# Tuning an antibody Fv against a UPF0250 protein

The target was the UPF0250 protein GCM10007876_29280 from Oceanospirillaceae, or possibly one domain of it. The site lay across its strands and the neighbouring helices and loops.

Target sequence: MQNQEPPKIEFPCPGYPIKVLGENAHDFQDFVIETLRGLMPEDDIDLLGMRSAPSRNGRFLSITVKIVAQSEGHLSTIHETFMSSSRVRMVL

Starting Fv: VH: QVQLQQSGAELVRPGTSVKISCKASGYTFRAYNMGWVKQRPGHGLEWIGDIDPYFGTANYNEKFKGKATLTADTSSSTAYMQLSSLTSEDSAVYFCATTRKNRLYWGQGTTLTVSS VL: DIQMTQSSSSFSVSLGDRTTITCKASEDIGSQLAWFQQKPGNAPRLLISGASNLQTGVPSRFSGSGSGKDYTLSITSLQTEDVATYYCQQNFLEHPTFGGGTKLEIK

Here is the predicted structure of the unmutated complex.
Amino acid sequence: MQNQEPPKIEFPCPGYPIKVLGENAHDFQDFVIETLRGLMPEDDIDLLGMRSAPSRNGRFLSITVKIVAQSEGHLSTIHETFMSSSRVRMVL
Amino acid sequence: QVQLQQSGAELVRPGTSVKISCKASGYTFRAYNMGWVKQRPGHGLEWIGDIDPYFGTANYNEKFKGKATLTADTSSSTAYMQLSSLTSEDSAVYFCATTRKNRLYWGQGTTLTVSS
Amino acid sequence: DIQMTQSSSSFSVSLGDRTTITCKASEDIGSQLAWFQQKPGNAPRLLISGASNLQTGVPSRFSGSGSGKDYTLSITSLQTEDVATYYCQQNFLEHPTFGGGTKLEIK
């Protein structure tokens, strides 16, 4: 099913993708993990599937992780929590 | 129970293409990425890429760009890997794999033999 | 790419002995290291994730340790079913890469 529009989200939504762009530091991935641990049970975070990629010039890291999203309110809380940190540039 | 069932062994000639399938069951297919791994004797394991069935987007190891094409069909819960312009270097066992709730699940492997 | 080096390609061990397998990364991987066991004809089996986290169903005689660039898989009291090839894998940056493997044999 290539290039298909994503289905309408029903909650709980397993495998919900979160992308966090921010500071290129050795502990940034740990920061993202610990932030998510404060917002959901660890089993709701796909740690084995998590990926980090540096920006082209190395100034930033992009962390991609799948989670179990419980509601739109849950997603809003995740977004607000990450964006409250000066280490985070963008959450998608 | 999560199961990944791959298509059978292939014996093909150089210069052709092959499409290997990986049918998933026991979980919500579109929610988890499907990865692909190559194993040749003497060369160990190489990650080829993975596909996100939610968006239909793939990420590739640069070494396999142009060689491998990853697709997914959510209606049949099946991931595919097409290998093109086959050479003897493509003879290997290919595995699909997925992670779910911090467990890793593998297909049984598909042996590809490219013979001139 | 991050290169993963396993210095020994094979070695022989007596039943019941302790053995260790080492893995070295070309750069610091933040303990994002996994250990796999593979027997002929089978897919790899995940033993250890995050350098030291034992997977469910894996015997407690397996353990992992290390940080930075240097990692170790330990097997205490080696059993016959532990004869296999062992691979390390990093999943820290860009895409996963694997070590070349270490084959364990019984003396």

All structures and binding outcomes here were computed rather than measured, and may be mistaken. Numbering runs sequentially along each chain, not by an antibody scheme. Binder residues are marked heavy or light, and all others belong to the target.

At the start, heavy D50 and heavy D52 formed salt bridges with R51 and K66, respectively. The third heavy loop, CDR-H3, lay against I45 through L48, while the third light loop, CDR-L3, ran alongside R51, S52 and P54.

## 1. Heavy N102Y

Heavy N102Y made the modelled interaction much weaker. The asparagine, in CDR-H3, had hydrogen-bonded to the backbone of I45 and L47, whereas the mutant could not be placed reliably on the target. A bulky ring probably could not substitute for the compact amide. The starting design remained the running best.

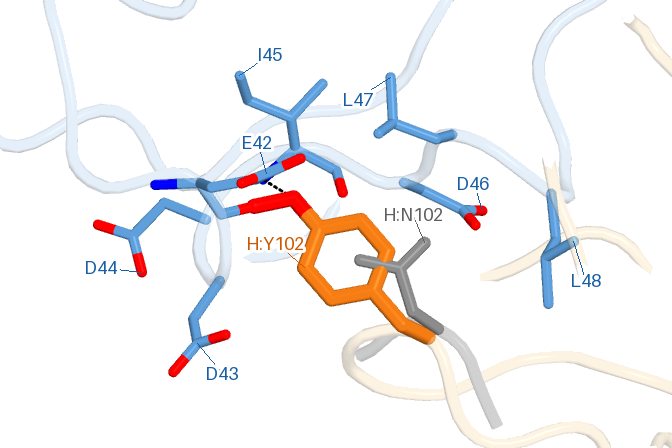
Heavy N102Y beside target E42 through L48, with the old side chain gray, the new one orange and the target's residues blue. The close-ups each come from a single predicted structure, whose polar contacts are dashed; the text goes by what most predictions agree on, which may be fewer bonds.

## 2. Heavy Y54I and light N91D/P96Q

With heavy Y54I and light N91D/P96Q, the modelled interaction stayed about the same. Heavy 54 lost its faint contact with P7 and I9, and light 91 its hydrogen bonds to R51 and the L48 backbone. Light Q96 added a hydrogen bond to R51, while the heavy D50 salt bridge disappeared. Gains and losses may have cancelled, and the mutations were not kept.

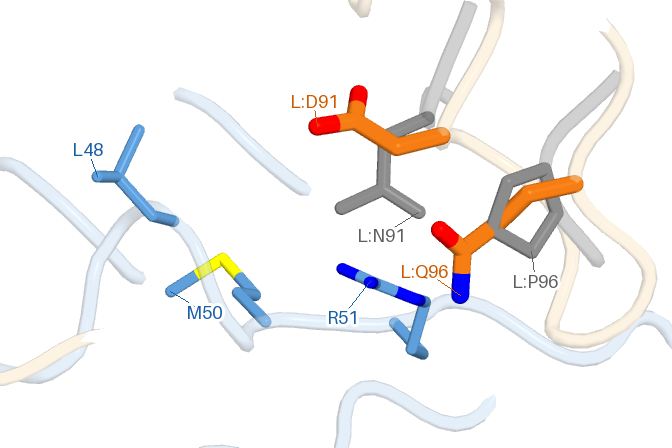
Light N91D/P96Q with target L48, M50 and R51.

## 3. Light P96L

Light P96L strengthened the modelled interaction and became the running best. Both side chains packed against R51 from CDR-L3, but leucine may have fitted the arginine's hydrocarbon stem better or let the loop resettle. Light E94 now also leaned on R51 and light Q32 hydrogen-bonded to Q29, although the heavy D50 salt bridge and the bond from light N91 to L48 were lost.

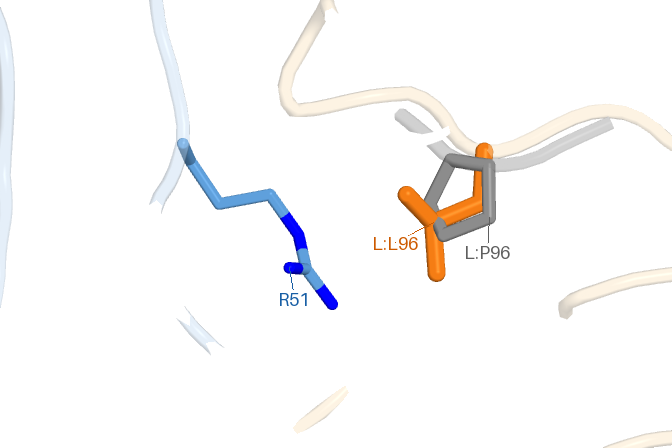
Light P96L beside target R51.

## 4. Heavy R30T and light F92Y/L93D

The modelled interaction got weaker with heavy R30T and light F92Y/L93D, so none was kept. Light 92 gave up its packing on H26 and its backbone pairing with S52, and light 93 no longer rested on P54. Heavy 30 lost only a marginal contact with K66. Loosening of CDR-L3 was a plausible cause, but no single mutation could be blamed.

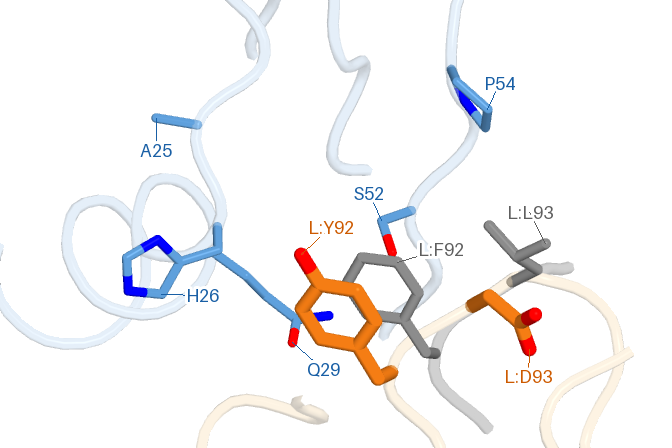
Light F92Y/L93D with target H26, Q29, S52 and P54.

## 5. Heavy Y32S/Y54L and light F92Y

Heavy Y32S/Y54L with light F92Y gave a stronger modelled interaction, and all three were carried forward. Light Y92 stopped packing on H26 but kept the backbone pairing with S52, adding packing and further hydrogen bonding there. The new heavy side chains only grazed K66 and G15, and heavy D50 regained its salt bridge to R51. The same tyrosine had appeared in mutant 4, so its companions evidently mattered.

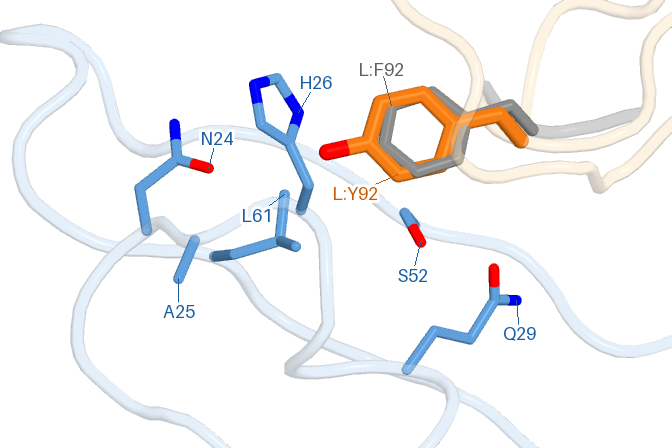
Light F92Y among target N24, H26, Q29, S52 and L61.

## 6. Heavy R30W/N33G/N102S

Heavy R30W/N33G/N102S weakened the modelled interaction sharply and was discarded. Heavy N33 had hydrogen-bonded to K66, and heavy N102 to the backbone of E42, I45 and L47, while heavy R30 had only skimmed the surface. No dependable pose emerged for the mutant. Removing both amides was a likely cause, though their effects could not be separated from the tryptophan's.

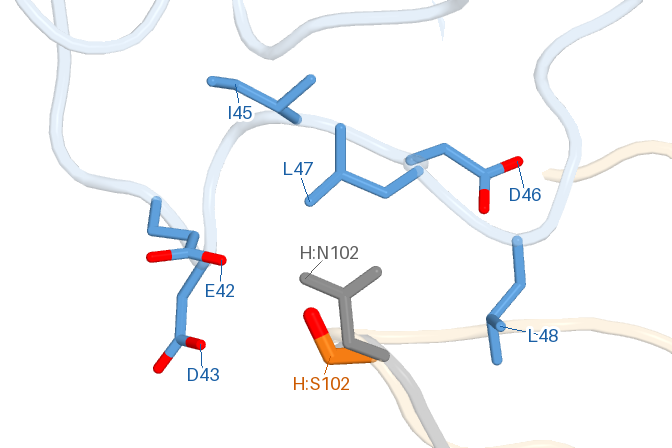
Heavy N102S near target E42, I45, D46 and L47.

## 7. Heavy A31H/N102V and light L96V

Under heavy A31H/N102V and light L96V, the modelled interaction became far weaker, and the running best stood. The original residues had packed on P14, hydrogen-bonded to the backbone around I45 and packed on R51, respectively. The mutant's placement was too uncertain to compare contacts. Valine's side chain cannot hydrogen-bond, which again cast suspicion on heavy 102.

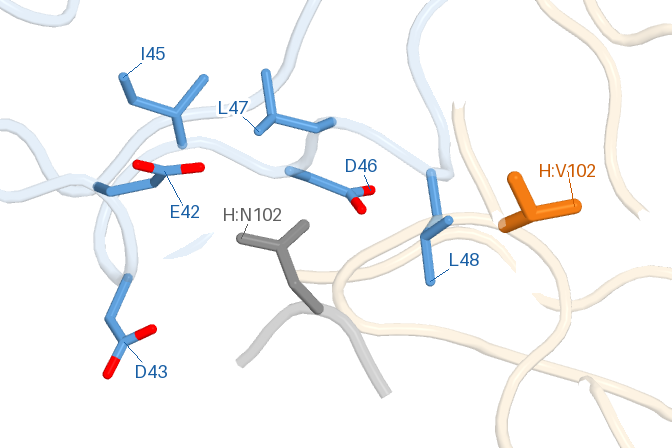
Heavy N102V, laid onto the earlier design's pose, near target E42, I45 and L47.

## 8. Heavy T99Q

Heavy T99Q led to a weaker modelled interaction and was dropped. Like threonine, glutamine at this CDR-H3 position hydrogen-bonded to D46 and packed on L48, and it added packing on D46. Elsewhere, however, heavy D50 lost its salt bridge to R51. The local contacts did not explain the decline, though the longer side chain may have nudged the interface.

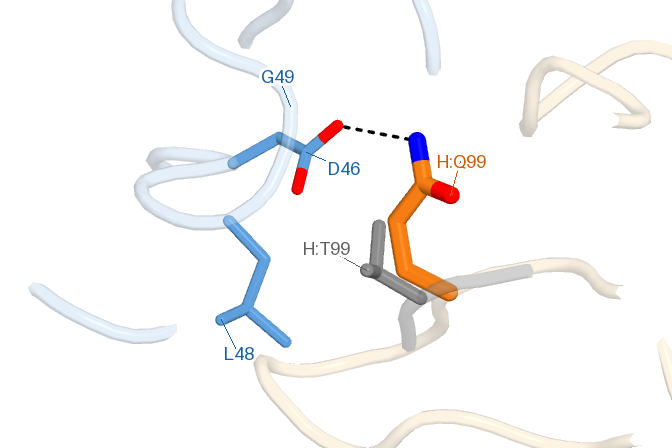
Heavy T99Q with target D46, L48 and G49.

## 9. Heavy A31L

The modelled interaction weakened with heavy A31L, which was not retained. Alanine in CDR-H1 had rested on P14, and leucine reached G15 as well. Across the interface, light Q32 gained a hydrogen bond to D30, but light Y92 lost its backbone pairing with S52. Extra bulk at one edge may have disturbed the fit at the other.

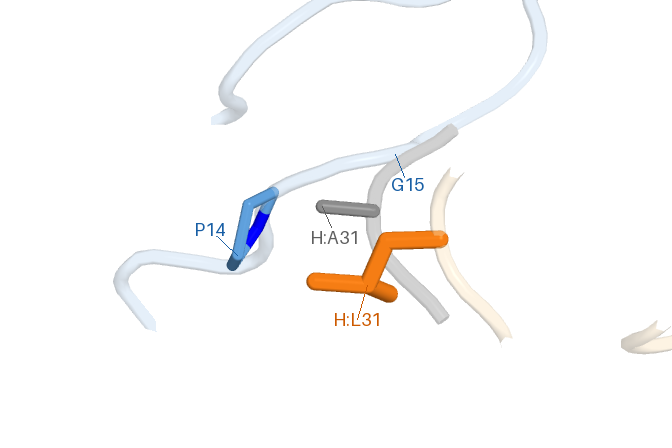
Heavy A31L against target P14 and G15.

## 10. Light D28Y/Y92L/L96W

Light D28Y/Y92L/L96W left the modelled interaction weaker than that of the running best and was set aside. Light Y28 still packed on H26 but lacked the aspartate's hydrogen bond. Light L92 kept the backbone bonds to S52 while its packing moved to Q29. Light W96 merely brushed L48, and neither it nor light E94 packed on R51, suggesting that uncovering this arginine was part of the cost.

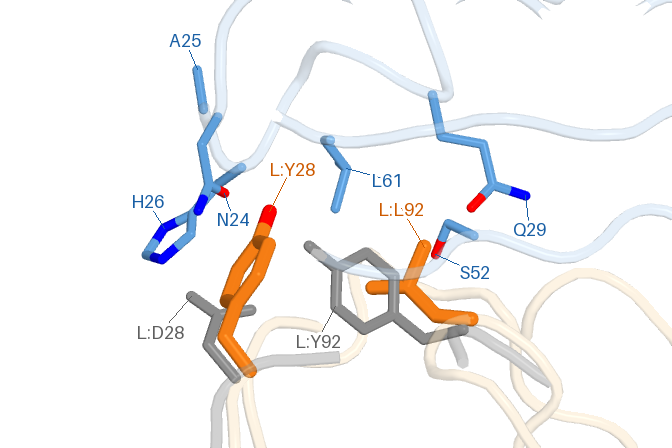
Light D28Y/Y92L with target N24, H26, Q29 and S52.

## 11. Heavy N102Y

Heavy N102Y, now made in the running best from mutant 5, again produced a far weaker modelled interaction and was rejected. Asparagine had bonded to the backbone of E42, I45 and L47, and tyrosine yielded no trustworthy pose. The same result in two backgrounds pointed to a local requirement at this position.

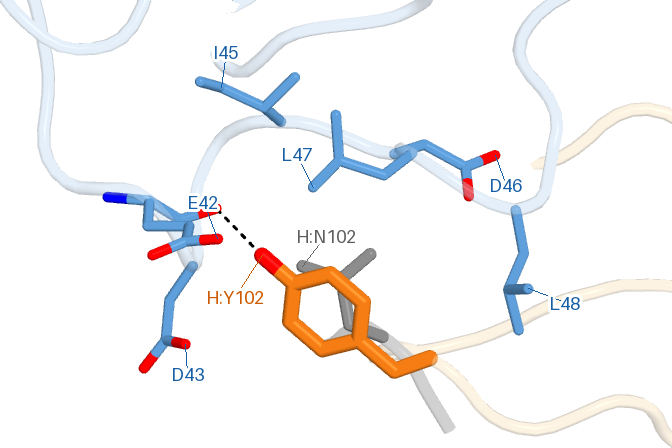
Heavy N102Y alongside target E42, I45, L47 and L48.

## 12. Light Q32L

Light Q32L left the modelled interaction essentially unchanged and was not adopted. Glutamine and leucine both packed on Q29 from CDR-L1, and light Y92 picked up a hydrogen bond to N24. In this background, a nonpolar side chain of similar size apparently served as well as the amide.

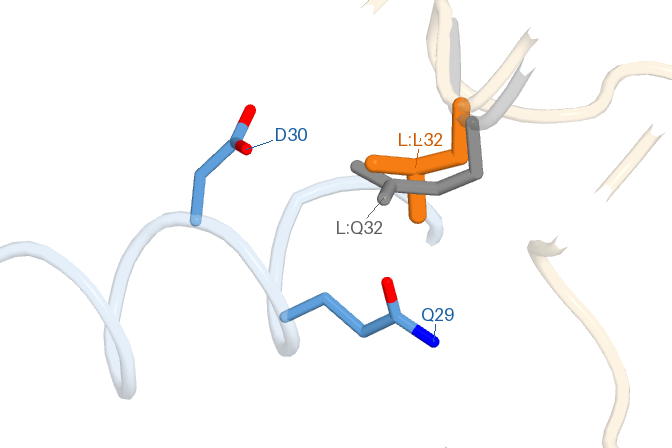
Light Q32L beside target Q29 and D30.

## 13. Heavy R103K

After heavy R103K, the modelled interaction was about as strong as before, so arginine stayed. Either side chain at this CDR-H3 position made only glancing contact with L48, and the swap preserved the positive charge. The salt bridge from heavy D50 to R51 vanished without a clear penalty, a reason not to blame mutant 8 on that loss alone.

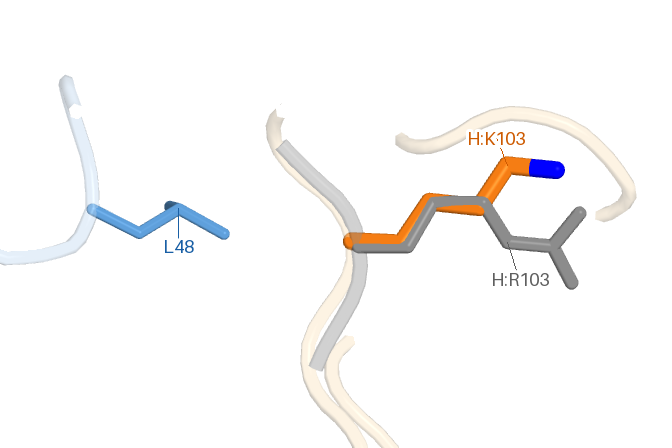
Heavy R103K near target L48.

## 14. Light Y92H

Light Y92H weakened the modelled interaction, and tyrosine was retained. Histidine preserved the backbone hydrogen bonds with S52 but no longer packed against it. Packing of light D28 on H26 and of light E94 on R51 also went. This isolated change suggested that the larger ring supplied something that backbone bonding alone did not.

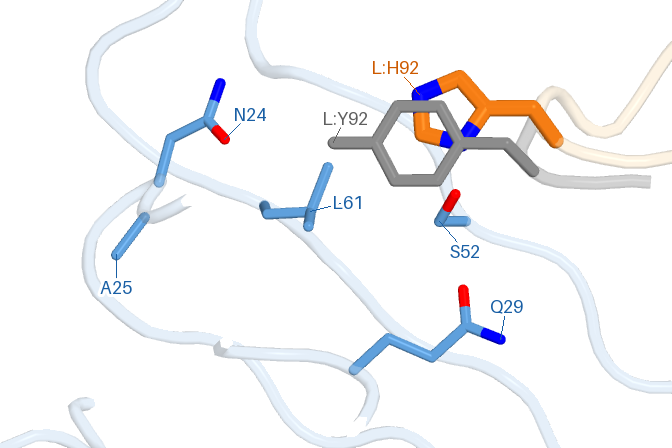
Light Y92H among target N24, Q29, S52 and L61.

## 15. Light L93S

The modelled interaction grew stronger with light L93S, which became the running best. Leucine had packed on S52, whereas serine hardly touched S52 or P54. Around it, light Q32 and light N91 gained hydrogen bonds to S52, and light Y92 bonded to N24 while losing its backbone pairing with S52. Removing the leucine may have let these neighbours settle more favourably.

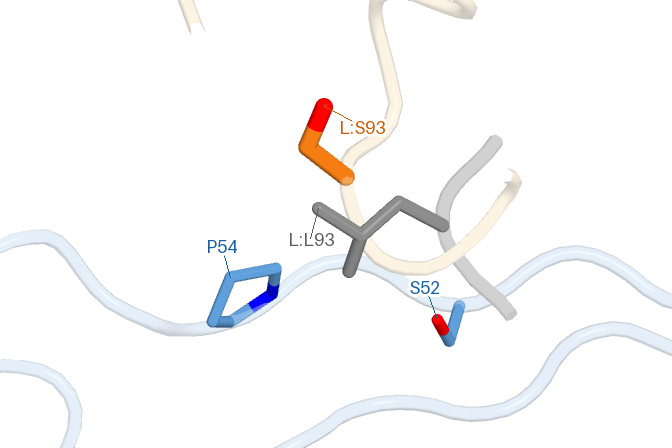
Light L93S with target S52 and P54.

## 16. Light H95P

Light H95P made the modelled interaction stronger and was carried forward. Neither residue touched the target consistently, so the effect was presumably indirect, perhaps through proline restricting the shape of CDR-L3. Light E94 gained a salt bridge to R51 and light S93 packed on P54, while backbone hydrogen bonds linking light N91 and light E94 to S52 were lost.

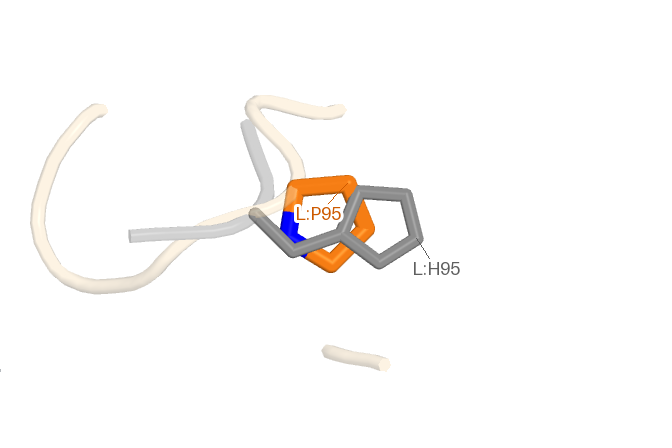
Light H95P, with no target residue close enough to be drawn.

## 17. Heavy R30I/R100Y and light S93D

Together, heavy R30I/R100Y and light S93D strengthened the modelled interaction, giving a new running best. Heavy I30 packed on P14, which arginine had only grazed, and heavy T28 replaced heavy A31 against that proline. Heavy S32 gained a hydrogen bond to D46. Heavy 100 made no lasting contact in either form, and light D93 packed on P54 as serine had. Nonpolar cover for P14 was a plausible benefit, but no mutant isolated it.

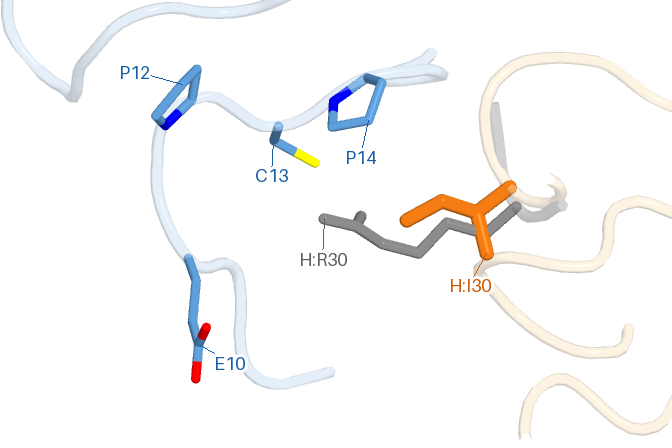
Heavy R30I near target E10, P12, C13 and P14.

## 18. Heavy T28I/N33R and light Y92S

Heavy T28I/N33R with light Y92S resulted in a weaker modelled interaction and was not kept. Heavy I28 still packed on P14. Heavy R33 lost the asparagine's hydrogen bond and packing with K66, and brought a positive charge near both K66 and R51. Light S92 retained a backbone hydrogen bond with S52 but lost contact with N24, P54 and L61. Either loss could have contributed.

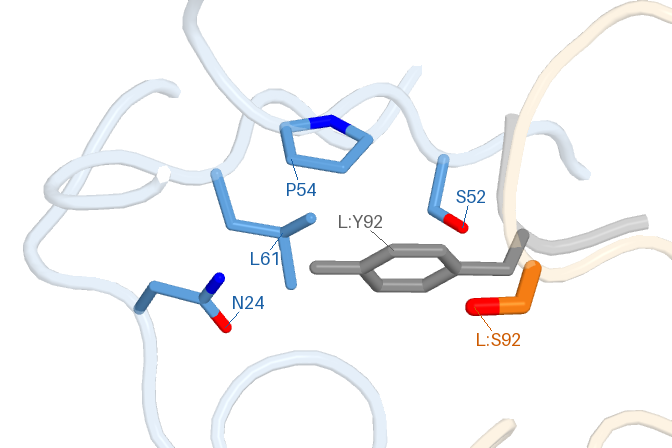
Light Y92S with target N24, S52, P54 and L61.

## The resulting design

Mutant 17 was the best overall, with a confidently predicted interface and a modelled interaction far stronger than at the start. It carried heavy R30I/Y32S/Y54L/R100Y and light F92Y/L93D/H95P/P96L.

Final Fv: VH: QVQLQQSGAELVRPGTSVKISCKASGYTFIASNMGWVKQRPGHGLEWIGDIDPLFGTANYNEKFKGKATLTADTSSSTAYMQLSSLTSEDSAVYFCATTYKNRLYWGQGTTLTVSS VL: DIQMTQSSSSFSVSLGDRTTITCKASEDIGSQLAWFQQKPGNAPRLLISGASNLQTGVPSRFSGSGSGKDYTLSITSLQTEDVATYYCQQNYDEPLTFGGGTKLEIK

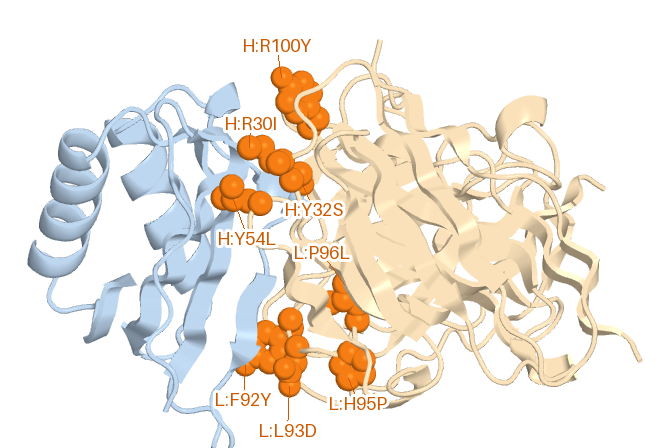
The whole final complex, with the target pale blue, the binder pale orange and the side chains that differ from the start as orange spheres.

## What this target wants from a binder

On the heavy chain, the predictions most clearly favoured asparagine at 102, a compact amide able to bond to the target backbone around L47. They preferred threonine to glutamine at heavy 99, facing D46 and L48. K66 was met by polar heavy N33 and acidic heavy D52. P14 was covered by heavy T28 and heavy I30, while alanine had fared better than leucine at heavy 31.

On the light chain, the predictions favoured tyrosine at 92, spanning N24, S52, P54 and L61, a small polar or acidic residue at 93, and proline at 95. R51 was best served by nonpolar packing from light L96, with the acids light E94 and heavy D50 pairing with its charge.

The predictions argued against replacing heavy N102, enlarging heavy 31 or heavy 99, and shrinking light Y92. Less certainly, because other mutations came with them, they disfavoured arginine at heavy 33 and tryptophan at light 96. Overall, they favoured side chains that suited the fit of the whole loop over added bulk that simply reached more of the target.